This site on an acylphosphatase from Methanofollis poses a mixed chemical problem. An exposed strand edge offers backbone hydrogen bonds, while the helix beside it presents nonpolar surface bordered by charged side chains. The binder, a nanobody, has to accommodate both.

Target sequence: MKTIRVRVTGKVQHVGFRACTRKIATTLGIGGAVRNLQNGTVEIDATGDDAVLEKFLGMIYTCPRVVIRDLEIEDLPLSRYAEFSICRETGQ

Starting nanobody: EVQLVESGGRLVRTGGSLRLSCAASGFSIGTNQMGWFRQAPGKEREVVAAILHERGHTWHADFVKGRFTISRDNAKNTVYLQMNSLKPEDTAVYYCAALVRLTPHRIRVYWGQGTQVTVSS

This is the structural model for those sequences.
Amino acid sequence: MKTIRVRVTGKVQHVGFRACTRKIATTLGIGGAVRNLQNGTVEIDATGDDAVLEKFLGMIYTCPRVVIRDLEIEDLPLSRYAEFSICRETGQ
Amino acid sequence: EVQLVESGGRLVRTGGSLRLSCAASGFSIGTNQMGWFRQAPGKEREVVAAILHERGHTWHADFVKGRFTISRDNAKNTVYLQMNSLKPEDTAVYYCAALVRLTPHRIRVYWGQGTQVTVSS
């Protein structure tokens, strides 16, 4: 079990990507959070087993209207989450 | 030098069949996720089908289930989309995409240039 941070680049904001990501994560039993960043990318924090996280990364490309170009993945210290949530910030 | 080259798109009549091919080079399709997307004029690009990394399981969008089948031939490093029972609403440019793990920390999506499929009444 590990925690990763994923920076997602592409046509990924304002196309329903965060909602789709949460649906996929919830189906797979992945805890974490997804948020839009001001530079136009999406950041995902996710905790799960390696095999489940790999499946998760592969499935987010099936989100409708989304065009992913690049994923940058960083290992984080293990953090546990009760669920997978969407983070919203004022002015986004 | 990752490249994806789609072929096989043409004009067909409603109810017809067509097989698209996506020849890949610069990486192995057997260890990476592959997908087919389409974009009709004036519409957003949408996923049609994918071969998921885990055990090569396939996924198909609901609007093509029972009609389209994604498959691959690892020896030819080629991915296919078999399209049956074609409808005018299937008219679009079809794109092949690859999710290529470049490093443990980087996955990049590569796109082909597309092949036009036109389904006439």
């Amino acid at each position: 079990m590990k925690t990763i941070r994923v920076r997602v680049t592409g046509k990924v904001q304002h196309v329903g990507f965060r909602a789709c990501t949460r649906k996929i994560a919830t189906t797979l039993g992945i805890g974490g959070a997804v948020r839009n960043l001001q530079n136009g990318t999406v950041e995902i924090d996710a905790t799960g087993d390696d095999a489940v996280l790999e499946k998760f990364l592969g499935m987010i490309y099936t989100c409708p209207r989304v065009v992913i170009r690049d994923l940058e993945i960083e290992d984080l210290p293990l953090s546990r989450y009760a669920e997978f949530s969407i983070c919203r910030e004022t002015g986004q | 030098e990752v490249q994806l080259v789609e072929s096989g798109g043409r004009l067909v009549r409603t109810g017809g069949s067509l097989r698209l091919s996506c020849a890949a080079s610069g990486f192995s399709i057997g260890t990476n996720q592959m997908g087919w997307f389409r974009q009709a004029p004036g519409k957003e690009r949408e996923v049609v089908a994918a071969i998921l990394h885990e055990r090569g399981h396939t996924w198909h969008a609901d609007f093509v289930k029972g009609r389209f089948t994604i498959s691959r031939d690892n020896a030819k490093n080629t991915v296919y989309l078999q399209m049956n029972s074609l409808k005018p609403e299937d008219t679009a440019v079809y794109y092949c995409a690859a999710l290529v793990r470049l490093t443990p920390h980087r996955i990049r999506v590569y796109w082909g240039q597309g092949t036009q499929v036109t389904v006439s009444s």

All structures and binding outcomes here are predictions, with no affinity measurements behind them. Numbering is sequential along each chain and follows no antibody scheme. Each candidate edits the best nanobody so far, the incumbent, and is compared with it.

## Candidate 1

Ile107 to Phe and Val109 to Leu alter CDR3, where Ile107 lies against target Leu71 and Ile73, and Val109 against target Tyr61, Ile68 and Arg69. Computed binding goes down sharply. No reliable pose emerges, so crowding by either larger side chain is only a possible explanation.

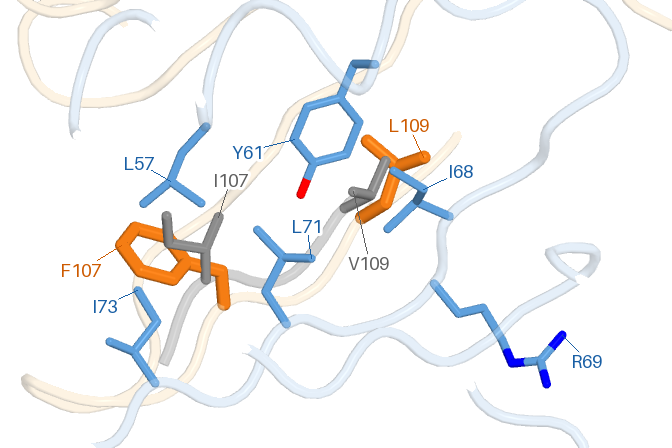
Ile107 to Phe and Val109 to Leu near target Tyr61 and Leu71, with old side chains gray, new ones orange and target residues blue. Only one of the repeated predictions is pictured each time, with dashes for its possible hydrogen bonds; only those that persist from model to model count as bonds in the text.

## Candidate 2

Arg106 to Trp and Arg108 to Met replace two salt-bridge partners of target Asp70. Computed binding holds about level, and the incumbent stays. Trp106 rests on Asp70 and Met108 on target Arg69, so new packing may offset the lost charge pairs.

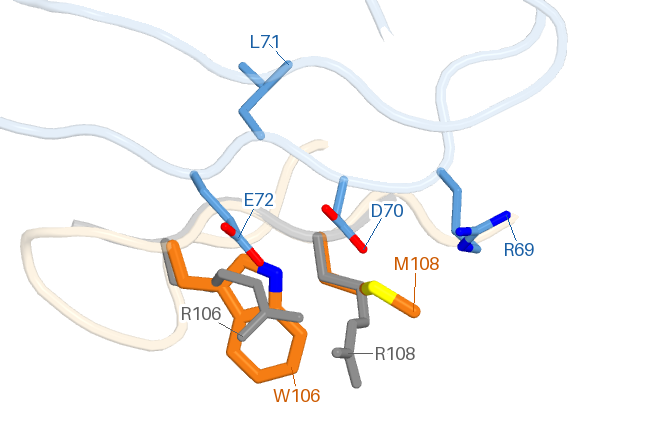
Arg106 to Trp and Arg108 to Met beside target Arg69 and Asp70.

## Candidate 3

Ile107 to Leu moves a branch in the side chain touching target Leu71 and Ile73. Computed binding goes up, and the edit is kept. Leu107 retains both contacts and the backbone hydrogen bond to Leu71, while binder Phe37 reaches target Tyr61 and binder Leu99 reaches Leu71. Branching farther from the backbone may let these neighbors settle better, although two polar contacts elsewhere disappear.

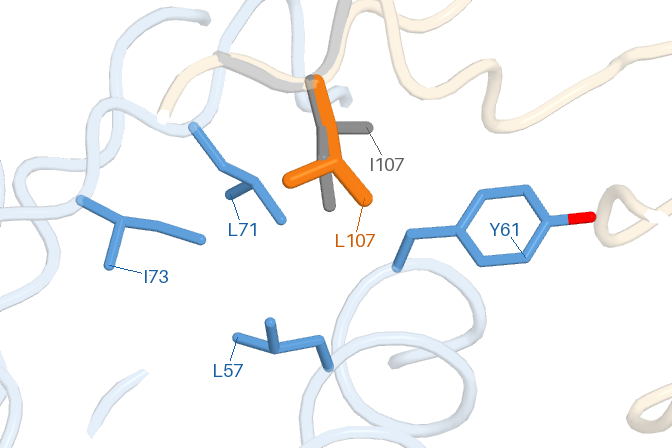
Ile107 to Leu beside target Leu71 and Ile73.

## Candidate 4

His53 to Asn changes a CDR2 residue with no persistent target contact. Computed binding goes down. Asn53 has none either, so the contacts leave the decline unexplained.

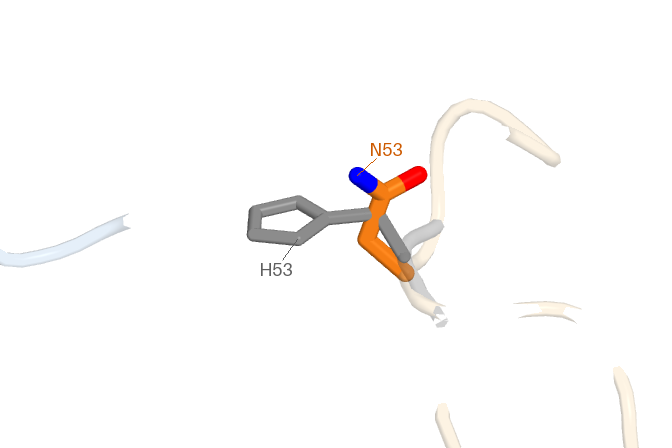
His53 to Asn, with the old binder overlaid on the new pose and no target residue near enough to draw.

## Candidate 5

Gly35 to Leu accompanies Leu107 to His. Gly35 hydrogen-bonds through its backbone to target Tyr61, and Leu107 touches target Leu71 and Ile73. Computed binding drops steeply. Leu35 now lies against Tyr61 and His107 keeps the old partners, but the packing gained in candidate 3 is lost. Added bulk at 35 or a polar ring at 107 could be responsible.

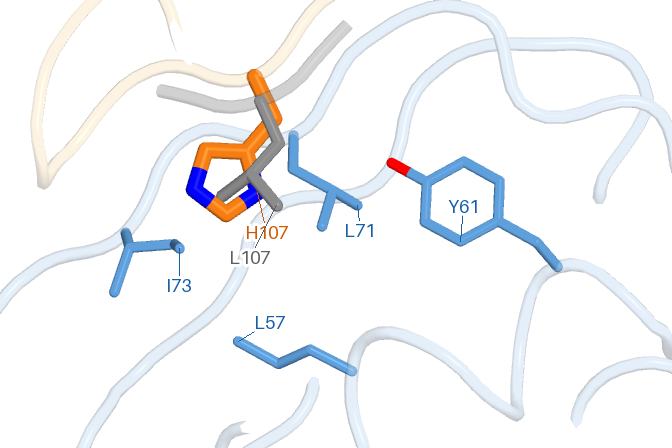
Leu107 to His near target Tyr61, Leu71 and Ile73.

## Candidate 6

Gln33 to Lys changes a contact with target Gly58, and Leu99 to Gly changes one with target Tyr61 and Leu71. The pair lowers computed binding. Lys33 still meets Gly58, but Gly99 makes no lasting contact and binder Leu107 leaves target Ile73. A gap in the nonpolar packing is plausible, though the lysine may contribute.

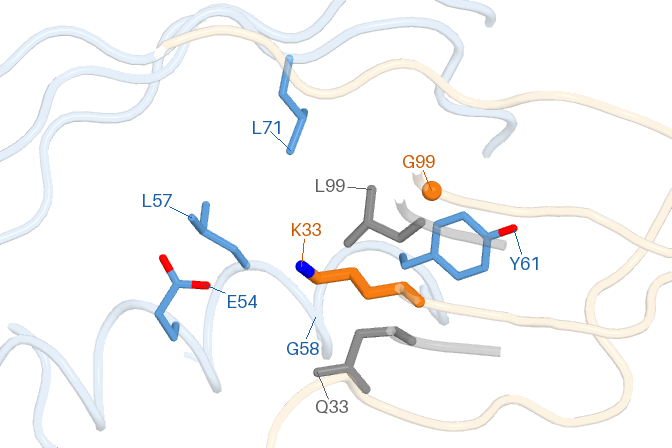
Gln33 to Lys and Leu99 to Gly near target Gly58, Tyr61 and Leu71.

## Candidate 7

Leu52 to Met comes with Arg108 to Leu. Leu52 grazes target Gly58 and Met59, while Arg108 forms a salt bridge with target Asp70. Computed binding falls far below the incumbent's. Met52 brushes target Lys55, Leu108 touches Asp70 without pairing its charge, and binder Leu99 loses target Leu71. Candidate 2 tolerates losing the same bridge, so that loss alone is an uncertain explanation.

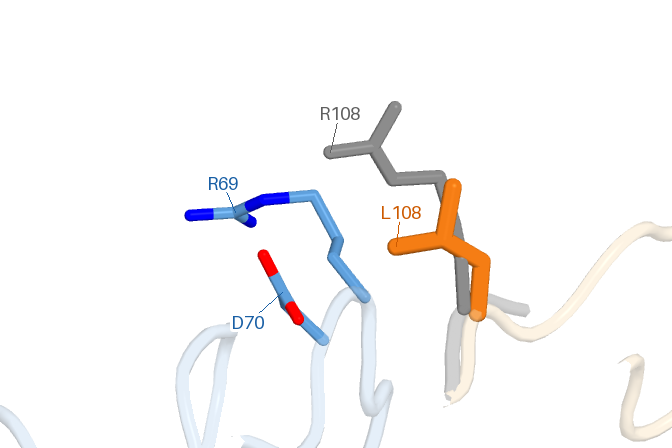
Arg108 to Leu beside target Arg69 and Asp70.

## Candidate 8

Leu107 to Arg and Val109 to Asn replace residues touching target Leu71 and Ile73, and target Tyr61 and Ile68, respectively. Computed binding rises, making this the incumbent. Arg107 preserves the packing and adds a salt bridge to target Glu54. Asn109 hydrogen-bonds to Tyr61 and the Ile68 backbone, and both positions keep their backbone pairing with the strand. Arginine's hydrocarbon stem probably stands in for leucine while the new polar groups find partners, but neither edit is tested alone.

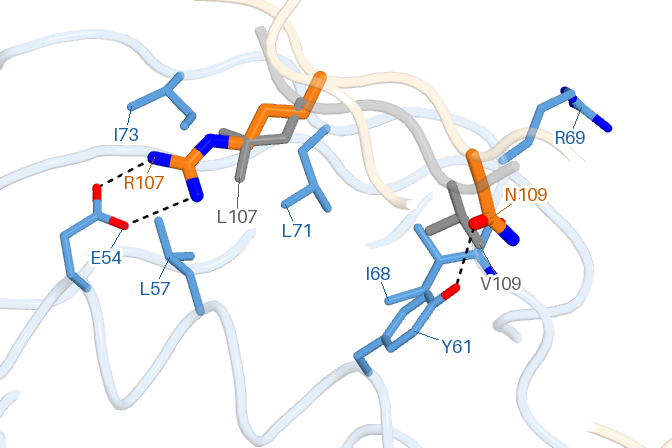
Leu107 to Arg and Val109 to Asn among target Glu54, Tyr61, Ile68 and Leu71.

## Candidate 9

Glu54 to Ser, in the binder's CDR2, alters a residue without a stable target contact. Computed binding is essentially unchanged, and the edit is not kept. Ser54 also lacks a partner, suggesting that this position contributes little.

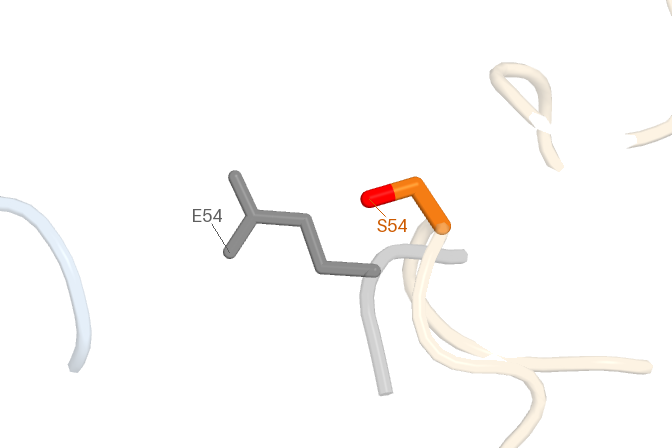
Binder Glu54 to Ser, with no target residue near enough to draw.

## Candidate 10

Leu102 to Ile joins Arg107 to Phe. Leu102 has no regular partner, whereas Arg107 engages target Glu54, Leu71 and Ile73. Computed binding goes down by a wide margin. Ile102 remains unengaged and Phe107 keeps the strand contacts, but Glu54 loses its bridges to both 107 and binder Arg101, a likely cause of the decline.

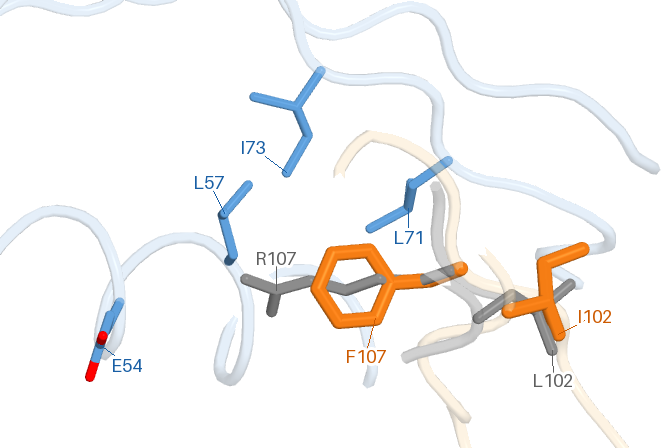
Arg107 to Phe and Leu102 to Ile, with target Glu54, Leu71 and Ile73.

## Candidate 11

Ala97 to Lys lengthens a side chain that only skims target Tyr61. A large fall in computed binding follows. Lys97 still hardly meets Tyr61, while binder Gln33 loses its packing against Tyr61 and target Gly58. A long, charged residue may fit poorly at the base of CDR3.

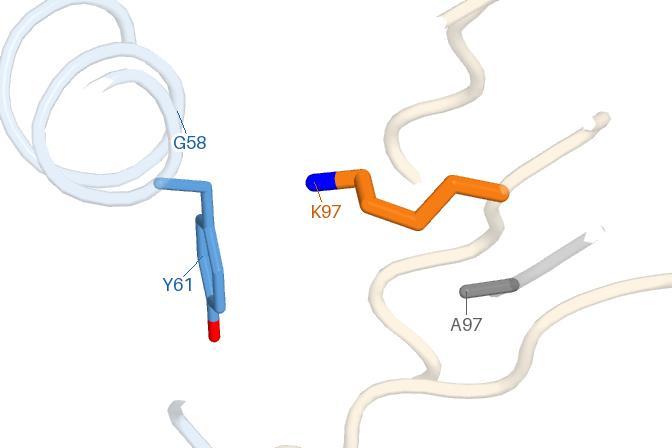
Ala97 to Lys near target Gly58 and Tyr61.

## Candidate 12

Asn109 to Gln extends the amide that hydrogen-bonds to target Tyr61 and the Ile68 backbone. Computed binding barely moves, so Asn109 stays. Gln109 loses the Ile68 bond but keeps those to Tyr61 and the target Arg69 backbone, which appear sufficient.

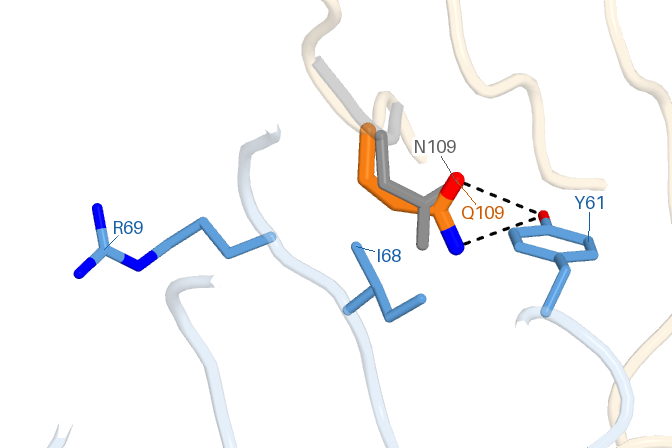
Asn109 to Gln beside target Tyr61, Ile68 and Arg69.

## Candidate 13

Trp59 to His is paired with Arg106 to Phe. Trp59 covers target Thr62, and Arg106 lightly touches target Asp70 and Leu71. Computed binding declines sharply. His59 scarcely reaches Thr62, Phe106 lies on target Glu72 and Ile73, and the pose shifts. Either the smaller ring at 59 or the new packing at 106 might displace the binder.

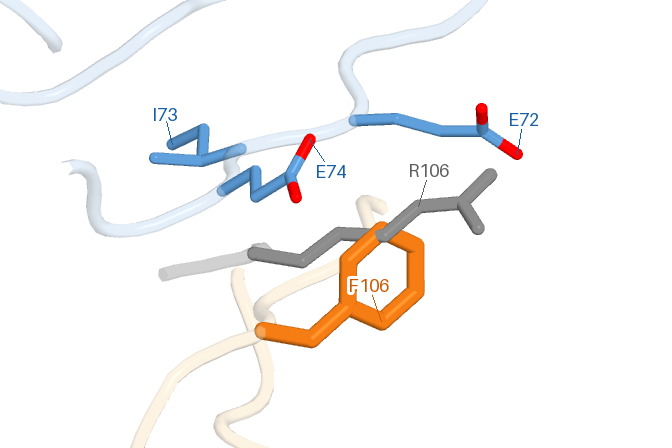
Arg106 to Phe near target Glu72 and Ile73, with the old binder overlaid on the new pose.

## Candidate 14

Gln33 to Ile and Leu52 to Ile change two residues resting on target Gly58. Gln33 also hydrogen-bonds to its backbone and touches target Tyr61. Computed binding goes up, and both edits carry forward. The isoleucines keep the packing without that hydrogen bond, and binder His53 now meets target Lys55. Glycine leaves the helix surface open, which may suit compact nonpolar groups, though the two contributions cannot be separated.

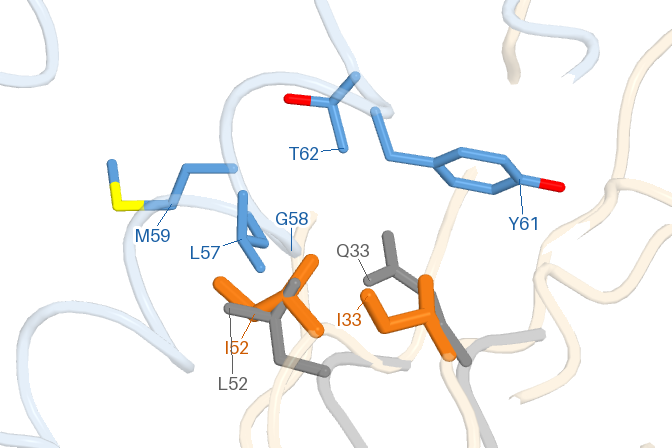
Gln33 to Ile and Leu52 to Ile near target Gly58 and Tyr61.

## Candidate 15

Leu99 to Ile comes with Arg107 to His. Leu99 contacts target Tyr61 and Leu71, and Arg107 spans target Glu54, Leu71 and Ile73. Computed binding goes down heavily. Ile99 loses Leu71, His107 keeps the strand contacts but lacks the salt bridge, and binder Glu54 approaches target Glu54. Thinner packing and charge repulsion may both matter.

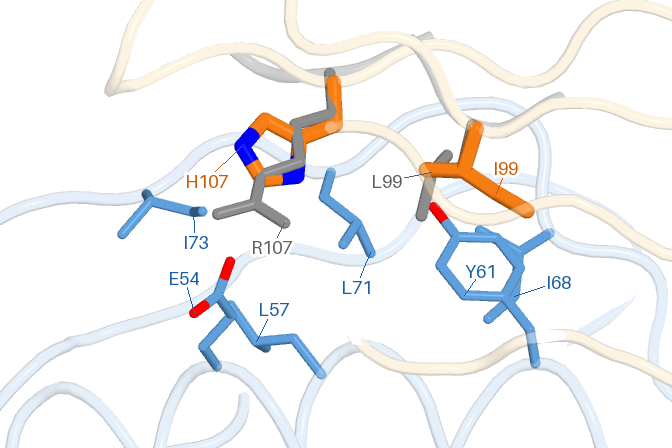
Arg107 to His and Leu99 to Ile among target Glu54, Tyr61 and Leu71.

## Candidate 16

His105 to Arg replaces a residue that hydrogen-bonds to the backbone of target Ile73 through both its backbone and its side chain. Computed binding stays about the same, and the incumbent stands. Arg105 keeps only the backbone pairing, which is probably the more important bond.

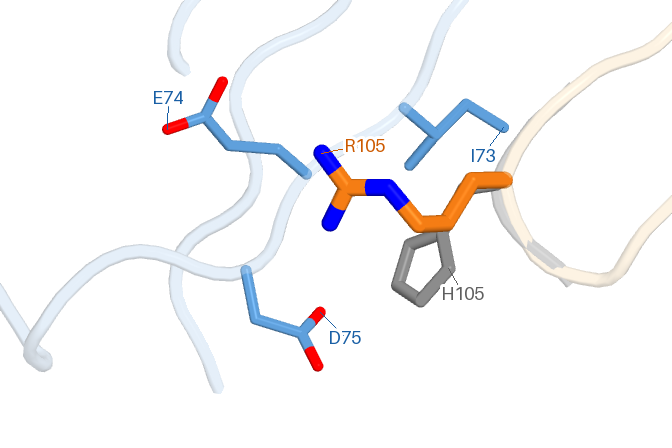
His105 to Arg beside target Ile73, Glu74 and Asp75.

## The resulting design

Candidate 14 is the best overall, with computed binding far above the start. It carries Gln33 to Ile, Leu52 to Ile, Ile107 to Arg (by way of Leu) and Val109 to Asn.

Final nanobody: EVQLVESGGRLVRTGGSLRLSCAASGFSIGTNIMGWFRQAPGKEREVVAAIIHERGHTWHADFVKGRFTISRDNAKNTVYLQMNSLKPEDTAVYYCAALVRLTPHRRRNYWGQGTQVTVSS

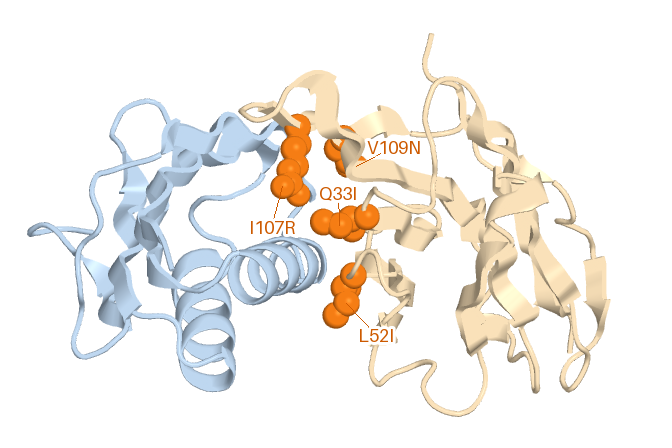
The final complex, with the target pale blue, the binder pale orange and side chains that differ from the start as orange spheres.

The predictions favor a CDR3 whose backbone at 105, 107 and 109 pairs with target Ile73, Leu71 and Arg69. At binder 107, leucine is preferred to isoleucine, and the best design uses arginine to combine packing with a bridge to target Glu54, which binder Arg101 also engages. Either amide serves at 109 as a partner for target Tyr61. Over the helix, the favored binder is largely nonpolar: Ile33 and Ile52 cover target Gly58, Phe37 and Leu99 meet Tyr61, and Val47 and Trp59 cover target Thr62.

The predictions disfavor lysine in place of binder Ala97 and asparagine in place of His53. They also argue against rings at 107, replacing Leu99 and shrinking Trp59, although that evidence comes entirely from paired edits.